# Reshaping a nanobody against an HNH nuclease domain-containing protein

The target, an HNH nuclease domain-containing protein: MASTEEDVAYFKRLFRYEGGTLIRKVTTSSRALAGDSVGCENNAGYLQVSVKSKPLYVHRIIWEMHNGPIPEGMEIDHINQVRTDNRIENLRLVSHQGNLKKPIDEQWQY

The starting nanobody, numbered sequentially along its chain: QVQLQESGGGLVQAGGSLRLSCAASGNILSIRRMGWYRQAPGKERELVASILYIGDTKYADSVKGRFTISRDNAKNTVYLQMNSLKPEDTAVYYCAAEAYVPPSGGGGYAELRTYWGQGTQVTVSS

Predicted structure:
């Protein structure tokens, strides 16, 4: 699900980043009020939010707001492996192949 | 493999204006931060201004209110508008970019590295 530069600009209009969370800047519905923090945990333990009727991962939005669209073939993972800890310093850009094969035990495996 | 190309330097009288530009090219995944540093003879290189992709800016106290940094994210280009120039602004101005590049060896984490331009001379005559 690739973002464009226009998508990332839209995220910046909707949200403000604050210490690992997104805060709504604008009200978009009666259930999405300015000032609310965003994100519901999905079955895999990631925070998600609906944007234009599409479920998006909060950590991906955070990374893209700071760095631009996630490049093809790349993923965003959590350095400390806590899927709800979305502080920008806990997010890293990895190759899709490397993310799938990351072992638990080494350089944090890194 | 990443190159930063500055332009817009030169000689200007005190009170004048210059606009610096810097375009990044090469094998770049994304650019988190771009900025301008300067170095006068016999002095340390100092931050002039920086701008993050997200939009936050930072300025040296000595240039606040006179210089404005901006960036065009689609063009990987940063600009420095320098107004009300003073002789003490005379320096070589360097563009810098903090960018993700593809990981070595075909897998793993992209590296966040800092790249520098060759510098452009700005001289402000009294």
């Amino acid at each position: 699900m690739a973002s464009t530069e226009e998508d990332v600009a839209y995220f910046k209009r909707l949200f403000r980043y604050e210490g690992g969370t997104l805060i709504r800047k604008v009200t978009t519905s009666s259930r999405a009020l300015a000032g609310d923090s965003v994100g519901c945990e999905n079955n895999a333990g990631y925070l998600q939010v609906s944007v234009k009727s599409k479920p998006l991962y909060v950590h991906r939005i955070i990374w893209e707001m700071h760095n631009g669209p996630i490049p093809e073939g790349m993923e965003i993972d959590h350095i400390n492996q806590v899927r709800t800890d979305n502080r920008i310093e806990n997010l890293r850009l990895v190759s899709h192949q490397g993310n799938l094969k990351k072992p638990i035990d080494e350089q944090w495996q890194y | 493999q990443v190159q930063l190309q500055e332009s817009g330097g030169g000689l200007v009288q005190a009170g004048g204006s210059l606009r610096l530009s810097c375009a990044a090219s090469g094998n770049i995944l994304s650019i988190r931060r771009m900025g301008w540093y300067r170095q006068a003879p016999g002095k340390e290189r100092e931050l002039v201004a920086s701008i993050l992709y997200i939009g936050d800016t930072k300025y040296a106290d000595s240039v606040k209110g006179r210089f404005t940094i901006s960036r065009d994210n689609a063009k990987n280009t940063v600009y420095l508008q320098m107004n009300s120039l003073k002789p003490e602004d005379t320096a070589v101005y360097y563009c810098a970019a903090e960018a993700y590049v593809p990981p070595s060896g075909g897998g793993g984490y992209a590296e966040l590295r800092t790249y520098w331009g060759q510098g452009t001379q700005v001289t402000v005559s009294s």

Every structure here, and every gain, loss or tie, was computed rather than measured.

## CDR1 and CDR2 beside the target's helix and loop

The first step combined Arg32→Asn in the binder's CDR1 with Ile54→Leu in its CDR2, and the result was a large loss of predicted binding relative to the starting design. Arg32 had only grazed target His66, Asn67 and Ile88, while Ile54 had rested against target Met65 and His66. The variant could not be placed reliably on the target, so neither swap could be blamed alone. The starting design remained the current lead.

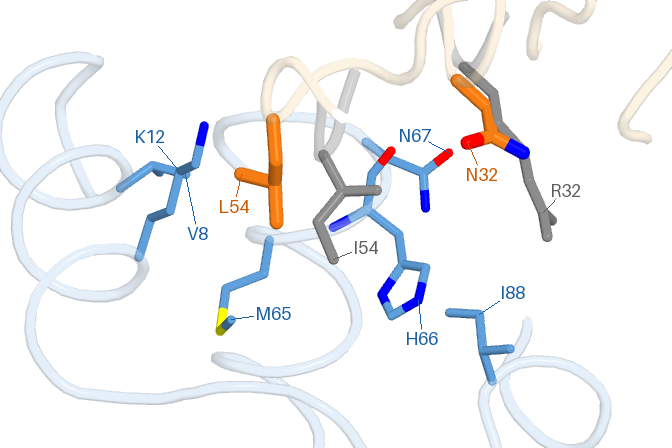
Arg32→Asn and Ile54→Leu near target Met65, His66 and Asn67, with old side chains gray, new ones orange and target residues blue. Throughout, dashed lines are the polar contacts of just the one model drawn; some don't hold up in repeat predictions, and the text doesn't count them.

In the Leu29→Asn variant, the binder's modelled hold on the target was weaker. Leucine had lain against target Pro71. Asparagine kept that contact and reached target Leu93, and binder Arg32 settled against target Asn67. The added contacts did not rescue it, perhaps because an amide is costly to strip of water beside nonpolar side chains.

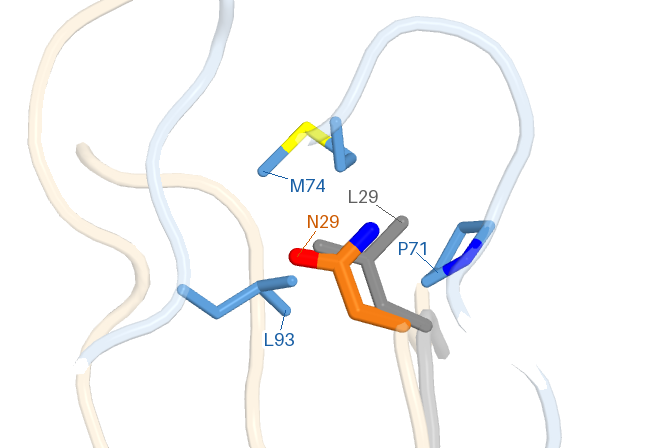
Leu29→Asn with target Pro71, Met74 and Leu93.

## CDR3 and the nonpolar surface around target Trp63 and Pro71

Carrying Tyr100→Leu in CDR3, the nanobody was predicted to bind about as well as the current lead. Tyrosine had spanned target Trp63, Asn67 and Leu93, whereas leucine met only Trp63. Nonpolar contact with the tryptophan may therefore have supplied much of this position's value.

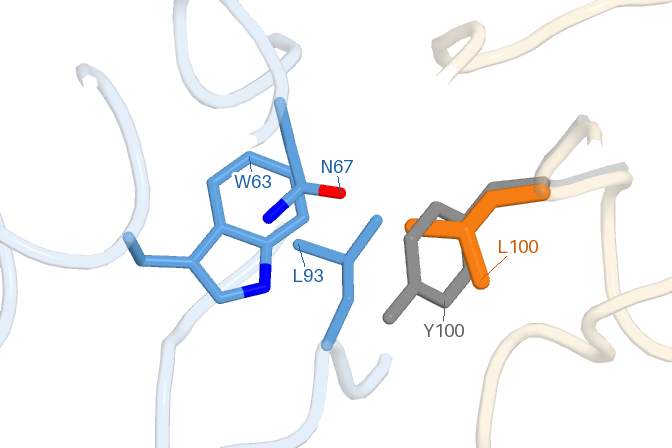
Tyr100→Leu with target Trp63, Asn67 and Leu93.

The next step modified CDR3 through Gly106→Tyr, and computed affinity held steady. Glycine had just brushed target Ser95, and tyrosine made similarly marginal contact with target Lys102. The ring apparently found no surface to settle on, and the swap was left behind.

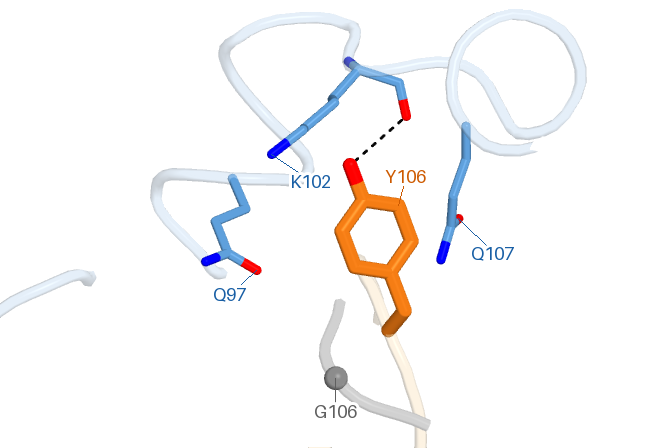
Gly106→Tyr with target Gln97, Lys102 and Gln107.

Leu29→Met was expected to come out level with the current lead. Methionine kept target Pro71 and added Met74. Elsewhere, binder Arg32 met target Ile88 and binder Tyr100 hydrogen-bonded to target Trp63, while binder Ile54 traded target His66 for Lys12 and binder Tyr53 lost target Met65. These changes may have cancelled out, and leucine stayed.

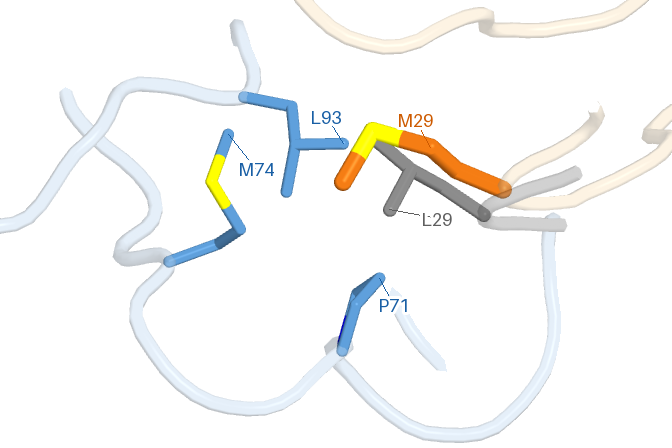
Leu29→Met with target Pro71, Met74 and Leu93.

With Tyr100→Phe, predicted binding improved, and the variant became the current lead. Phenylalanine touched the same target residues as tyrosine, namely Trp63, Asn67 and Leu93, so the contacts alone did not explain the gain. Removing the hydroxyl possibly made the ring cheaper to bury while preserving its broad face.

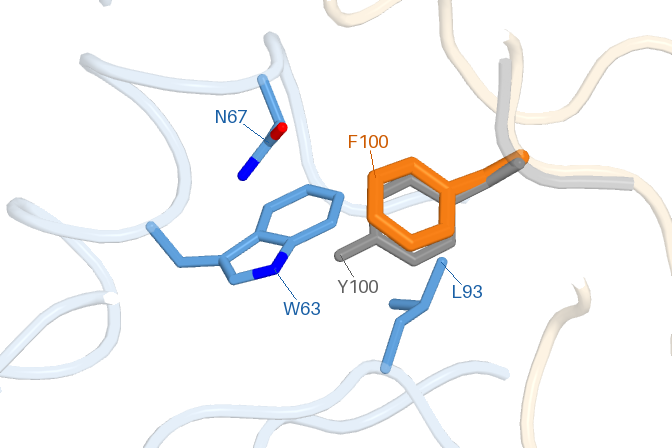
Tyr100→Phe with target Trp63, Asn67 and Leu93.

## CDR1 along the target's proline loop

Ser30→Ile was examined next, and the result was a gain in predicted binding. Serine had hydrogen-bonded to the backbone of target Asn67. Isoleucine instead lay across target Gly68, Pro69 and Pro71, a surface that plausibly suited a nonpolar side chain.

The binder also shifted. Its Arg32 gained a hydrogen bond to target Asn67, and its Ile54 met target Lys12. Its Tyr53 reached target Pro69 but gave up Val8 and a backbone hydrogen bond to Lys12, and its Leu29 lost contact with target Leu93. Some of the benefit may have come from this resettling. Ile30 joined Phe100 in the current lead.

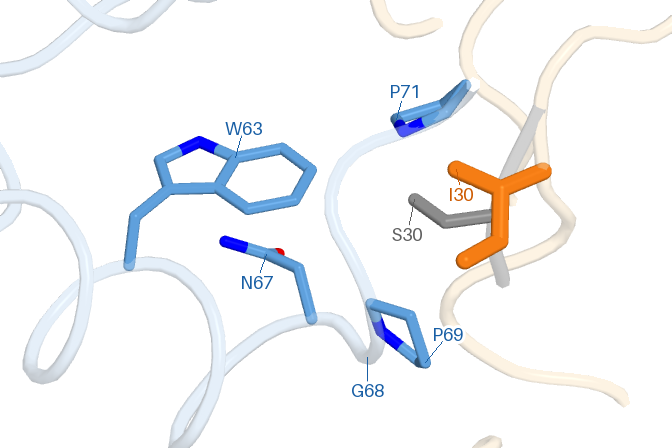
Ser30→Ile with target Asn67, Gly68, Pro69 and Pro71.

In the Leu29→Tyr variant, the binder's computed grip was essentially unchanged. Leucine by now touched target Pro71 and Met74, while tyrosine, in a shifted pose, kept only Met74. Its broad ring may have made up for the lost contact, but the swap was not adopted.

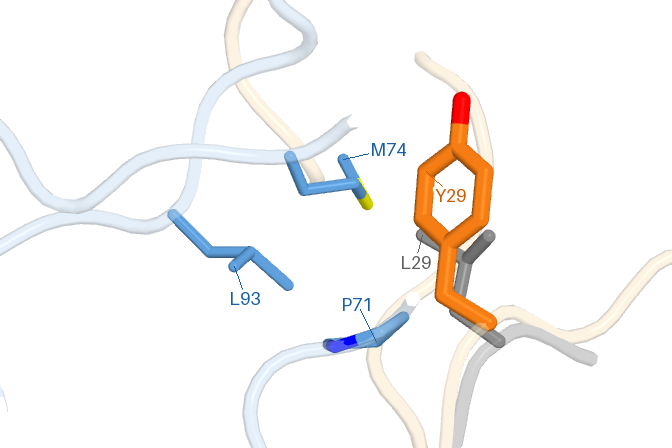
Leu29→Tyr with target Pro71, Met74 and Leu93.

Carrying Leu29→Ile, the nanobody was predicted to be a weaker binder than the current lead. Isoleucine retained target Pro71 but lost Met74. Since the two side chains are isomers, shape was the likely cause: branching closer to the backbone changes where the carbons can reach.

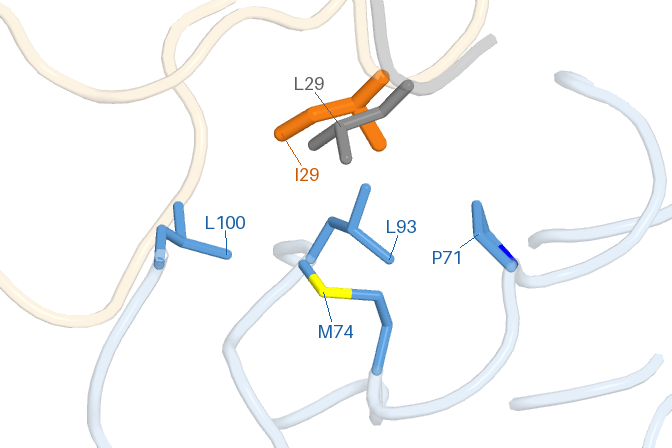
Leu29→Ile with target Pro71, Met74, Leu93 and Leu100.

## CDR3 beside target Leu93

The binder was then modified through Ala110→Val, and its modelled affinity fell. Alanine had touched target Leu93 and shared a backbone-to-backbone hydrogen bond with it. Valine preserved both and added target Val94, so no lost contact accounted for the drop. Extra bulk may have been awkward where the two backbones ran so close.

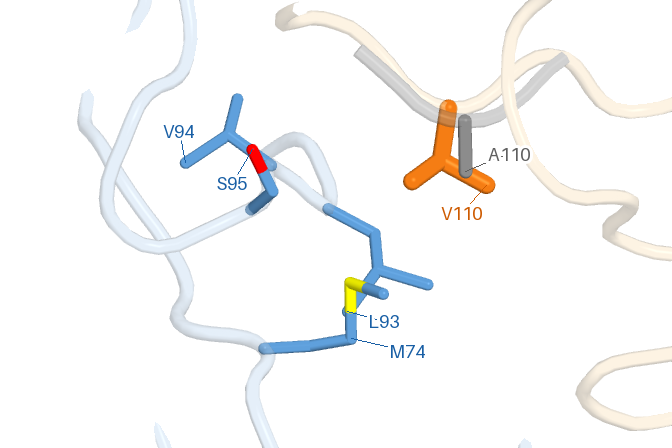
Ala110→Val with target Leu93, Val94 and Ser95, the old binder laid onto the new pose.

Phe100→His came out level with the current lead in predicted binding. The pose moved, but histidine kept phenylalanine's contacts with target Trp63, Asn67 and Leu93 and added a hydrogen bond to Asn67. That bond may have just repaid the cost of burying a more polar ring. Phe100 was retained.

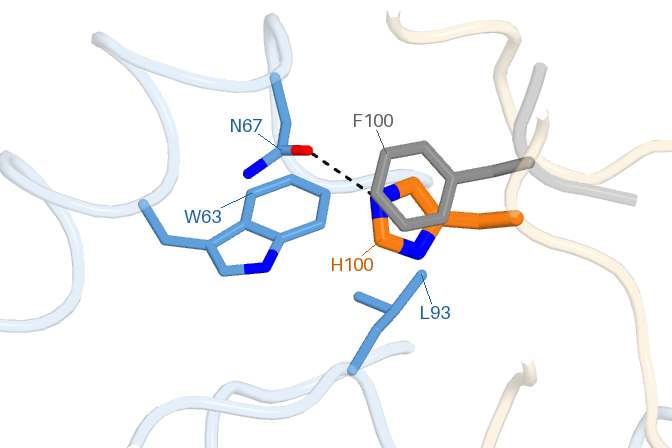
Phe100→His with target Trp63, Asn67 and Leu93.

## The binder's loops across the target's helices and strand

For Tyr53→Lys in CDR2, predicted binding deteriorated sharply. Tyrosine had hydrogen-bonded to target Glu5 and leaned on Glu5, Gly68 and Pro69. Lysine offered only a salt bridge to Glu5, the pose shifted, and binder Ile30 lost target Pro69. A charge pair seemed a poor replacement for a ring that provided both packing and a polar link.

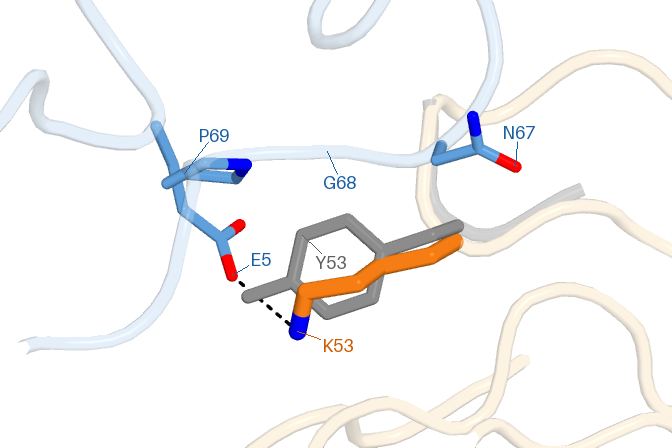
Tyr53→Lys with target Glu5, Gly68 and Pro69.

Ile54→Arg and Phe100→Gln were examined together, and the result was a large loss in computed binding. Ile54 had touched target Lys12, Met65 and His66, with a backbone hydrogen bond to Lys12, and Phe100 had covered target Trp63, Asn67 and Leu93. No trustworthy arrangement emerged for the variant. Both swaps replaced nonpolar packing groups with flexible polar ones, and either could have done the damage.

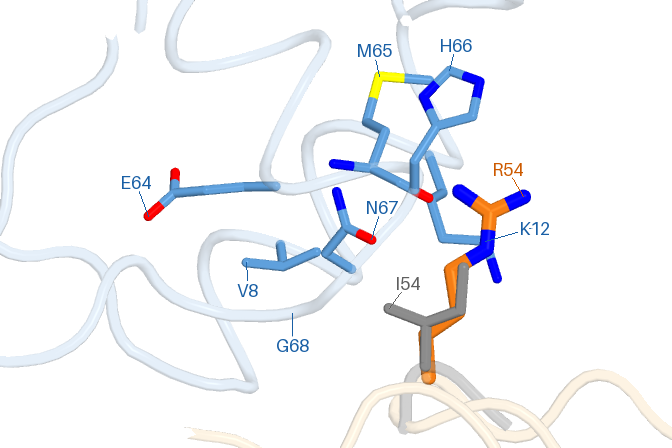
Ile54→Arg with target Lys12, Met65 and His66, the variant laid onto the earlier design's pose.

In the variant with Ile54→Tyr and Asp56→Tyr, the binder's predicted hold was weaker. In a shifted pose, Tyr54 touched target Val8, Lys12 and Gly68, giving up Met65, His66 and the backbone hydrogen bond. Asp56 had formed a salt bridge with target Lys12, whereas Tyr56 found no lasting partner. Losing that charge pair may have mattered, though its effect was not isolated.

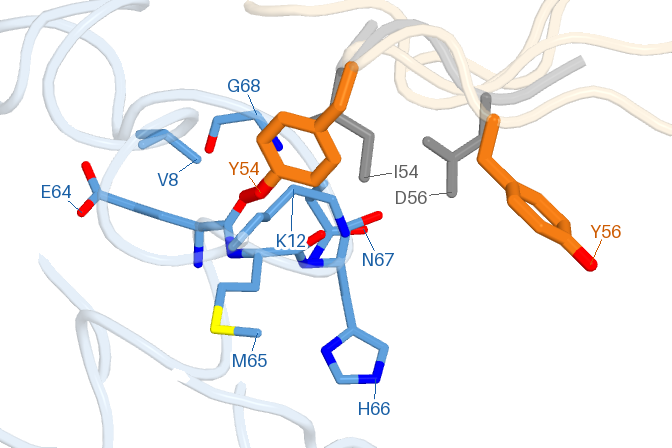
Ile54→Tyr and Asp56→Tyr with target Val8, Lys12, Met65, His66 and Gly68.

Carrying Ile30→Phe and Tyr109→Ile, the nanobody was expected to bind more weakly than the current lead. Phe30 kept target Pro71 but left Gly68 and Pro69 for Trp63 and Asn67, while the pose moved and binder Phe100 lost target Asn67. Ile109 still touched target Arg92 but lacked tyrosine's hydrogen bond to it and its contact with target Val94. Competition between the phenylalanines, the losses at position 109, or both could have been responsible.

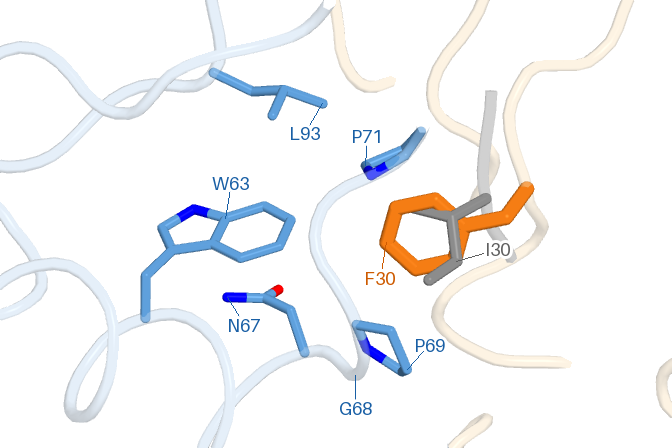
Ile30→Phe with target Trp63, Asn67, Gly68, Pro69 and Pro71.

The next step paired Ile54→Val with Gly108→Tyr, and predicted affinity rose. Valine kept the contact and backbone hydrogen bond with target Lys12 but no longer reached Met65 or His66. Tyr108 preserved glycine's backbone pairing with target Ser95 and added packing against Gly98 and Lys101 in a target helix. That new surface was a plausible source of the gain, but neither swap was tried alone. Both entered the current lead.

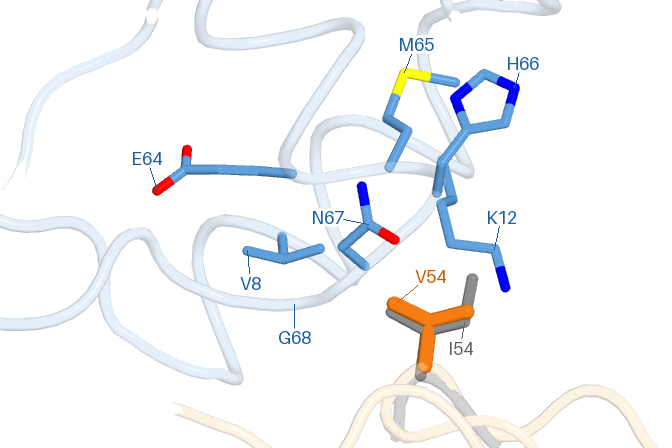
Ile54→Val with target Lys12, Met65 and His66.

Leu29→Gln was predicted to fall behind the current lead. Glutamine kept leucine's contact with target Met74 and lost Pro71. Tyrosine had done the same without penalty, which, together with the asparagine result, suggested that an amide was poorly matched to this nonpolar patch.

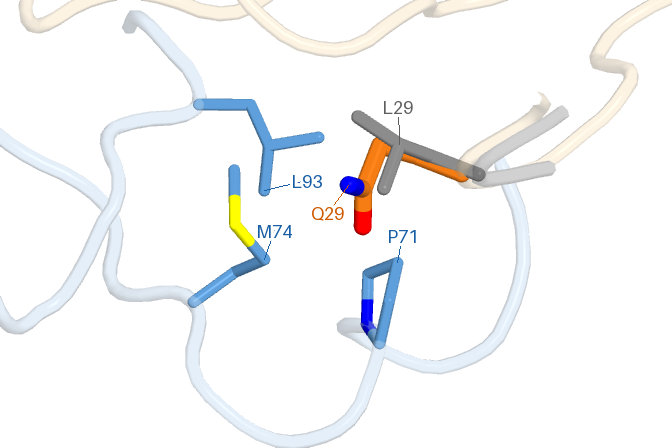
Leu29→Gln with target Pro71, Met74 and Leu93.

With Arg32→Tyr, modelled binding deteriorated. Tyrosine still lay against target Asn67 but lacked arginine's hydrogen bond to it. Binder Tyr53 also reached that asparagine, and binder Val54 exchanged packing on target Lys12 for His66. Arginine's long, flexible side chain was perhaps better able to position a hydrogen-bond donor.

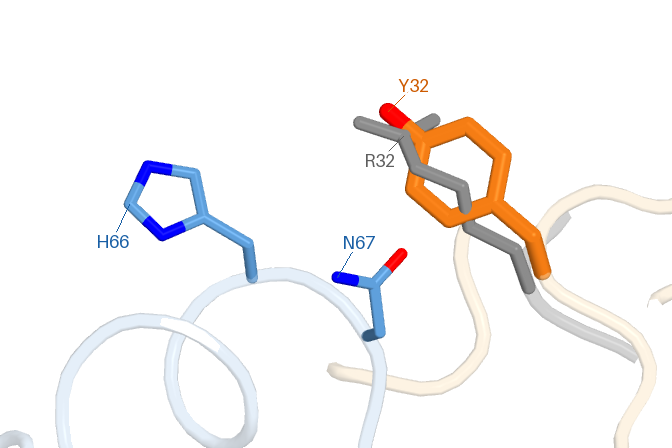
Arg32→Tyr with target His66 and Asn67.

Leu52→Asn was examined alongside Tyr109→Arg, and the result was a predicted loss relative to the current lead. Neither residue at binder position 52 touched the target consistently. Arg109 lost tyrosine's hydrogen bond to target Arg92 and its contact with target Val94, and set a positive charge against Arg92. Binder Val54 also lost its backbone hydrogen bond to target Lys12. Repulsion was a likely contributor, although an indirect effect of Asn52 on CDR2 could not be excluded.

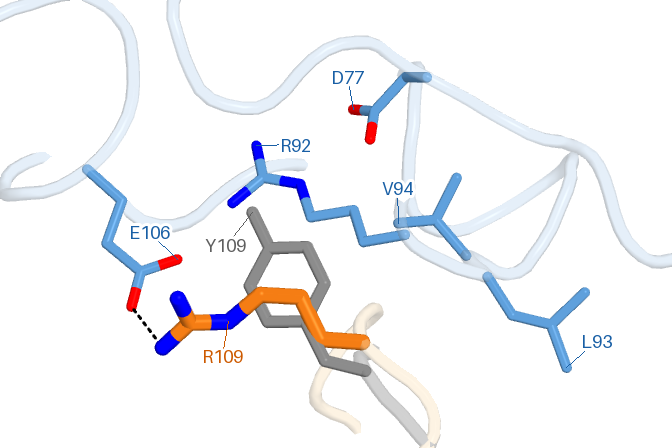
Tyr109→Arg with target Asp77, Arg92 and Val94.

## The whole interface

The best design carried Ser30→Ile, Ile54→Val, Tyr100→Phe and Gly108→Tyr. It was predicted to bind far better than the starting nanobody, and its interface was modelled with confidence.

Its sequence: QVQLQESGGGLVQAGGSLRLSCAASGNILIIRRMGWYRQAPGKERELVASILYVGDTKYADSVKGRFTISRDNAKNTVYLQMNSLKPEDTAVYYCAAEAFVPPSGGGYYAELRTYWGQGTQVTVSS

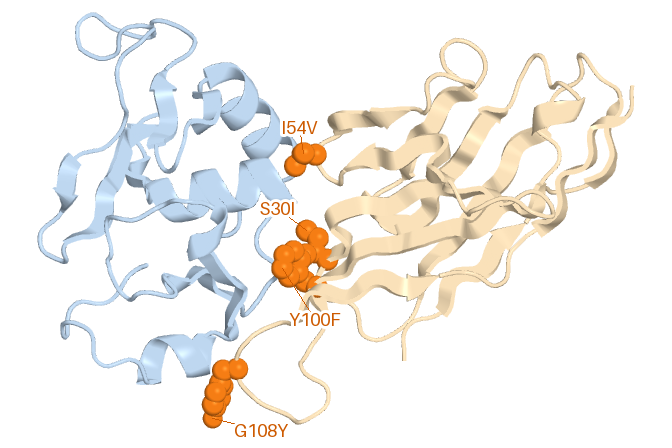
The final complex, with the target pale blue, the binder pale orange and the side chains that differ from the start as orange spheres.

In CDR1, the predictions favored nonpolar side chains of the appropriate shape: Ile30 across target Gly68, Pro69 and Pro71, and Leu29 against target Pro71 and Met74. Position 29 tolerated methionine and tyrosine, but fared worse with amides or isoleucine. Arg32, hydrogen-bonded to target Asn67, was preferred to tyrosine.

In CDR2, they favored Tyr53, whose ring linked target Glu5 to the proline loop. Compact Val54 and acidic Asp56 both engaged target Lys12. Every variant with leucine, arginine or tyrosine at position 54 lost ground, although each carried a second swap.

In CDR3, they favored phenylalanine, or equally histidine, at position 100 against target Trp63, Asn67 and Leu93. Binder Tyr108 and Ala110 paired with the backbone of the target's strand at Ser95 and Leu93, with room for a ring at 108 but a preference for alanine over valine at 110. Between them, Tyr109 supplied packing and a hydrogen bond to target Arg92.

The predictions argued against amides on the nonpolar patch, against trading the ring of binder Tyr53 for a salt bridge and, less certainly, against a positive charge beside target Arg92.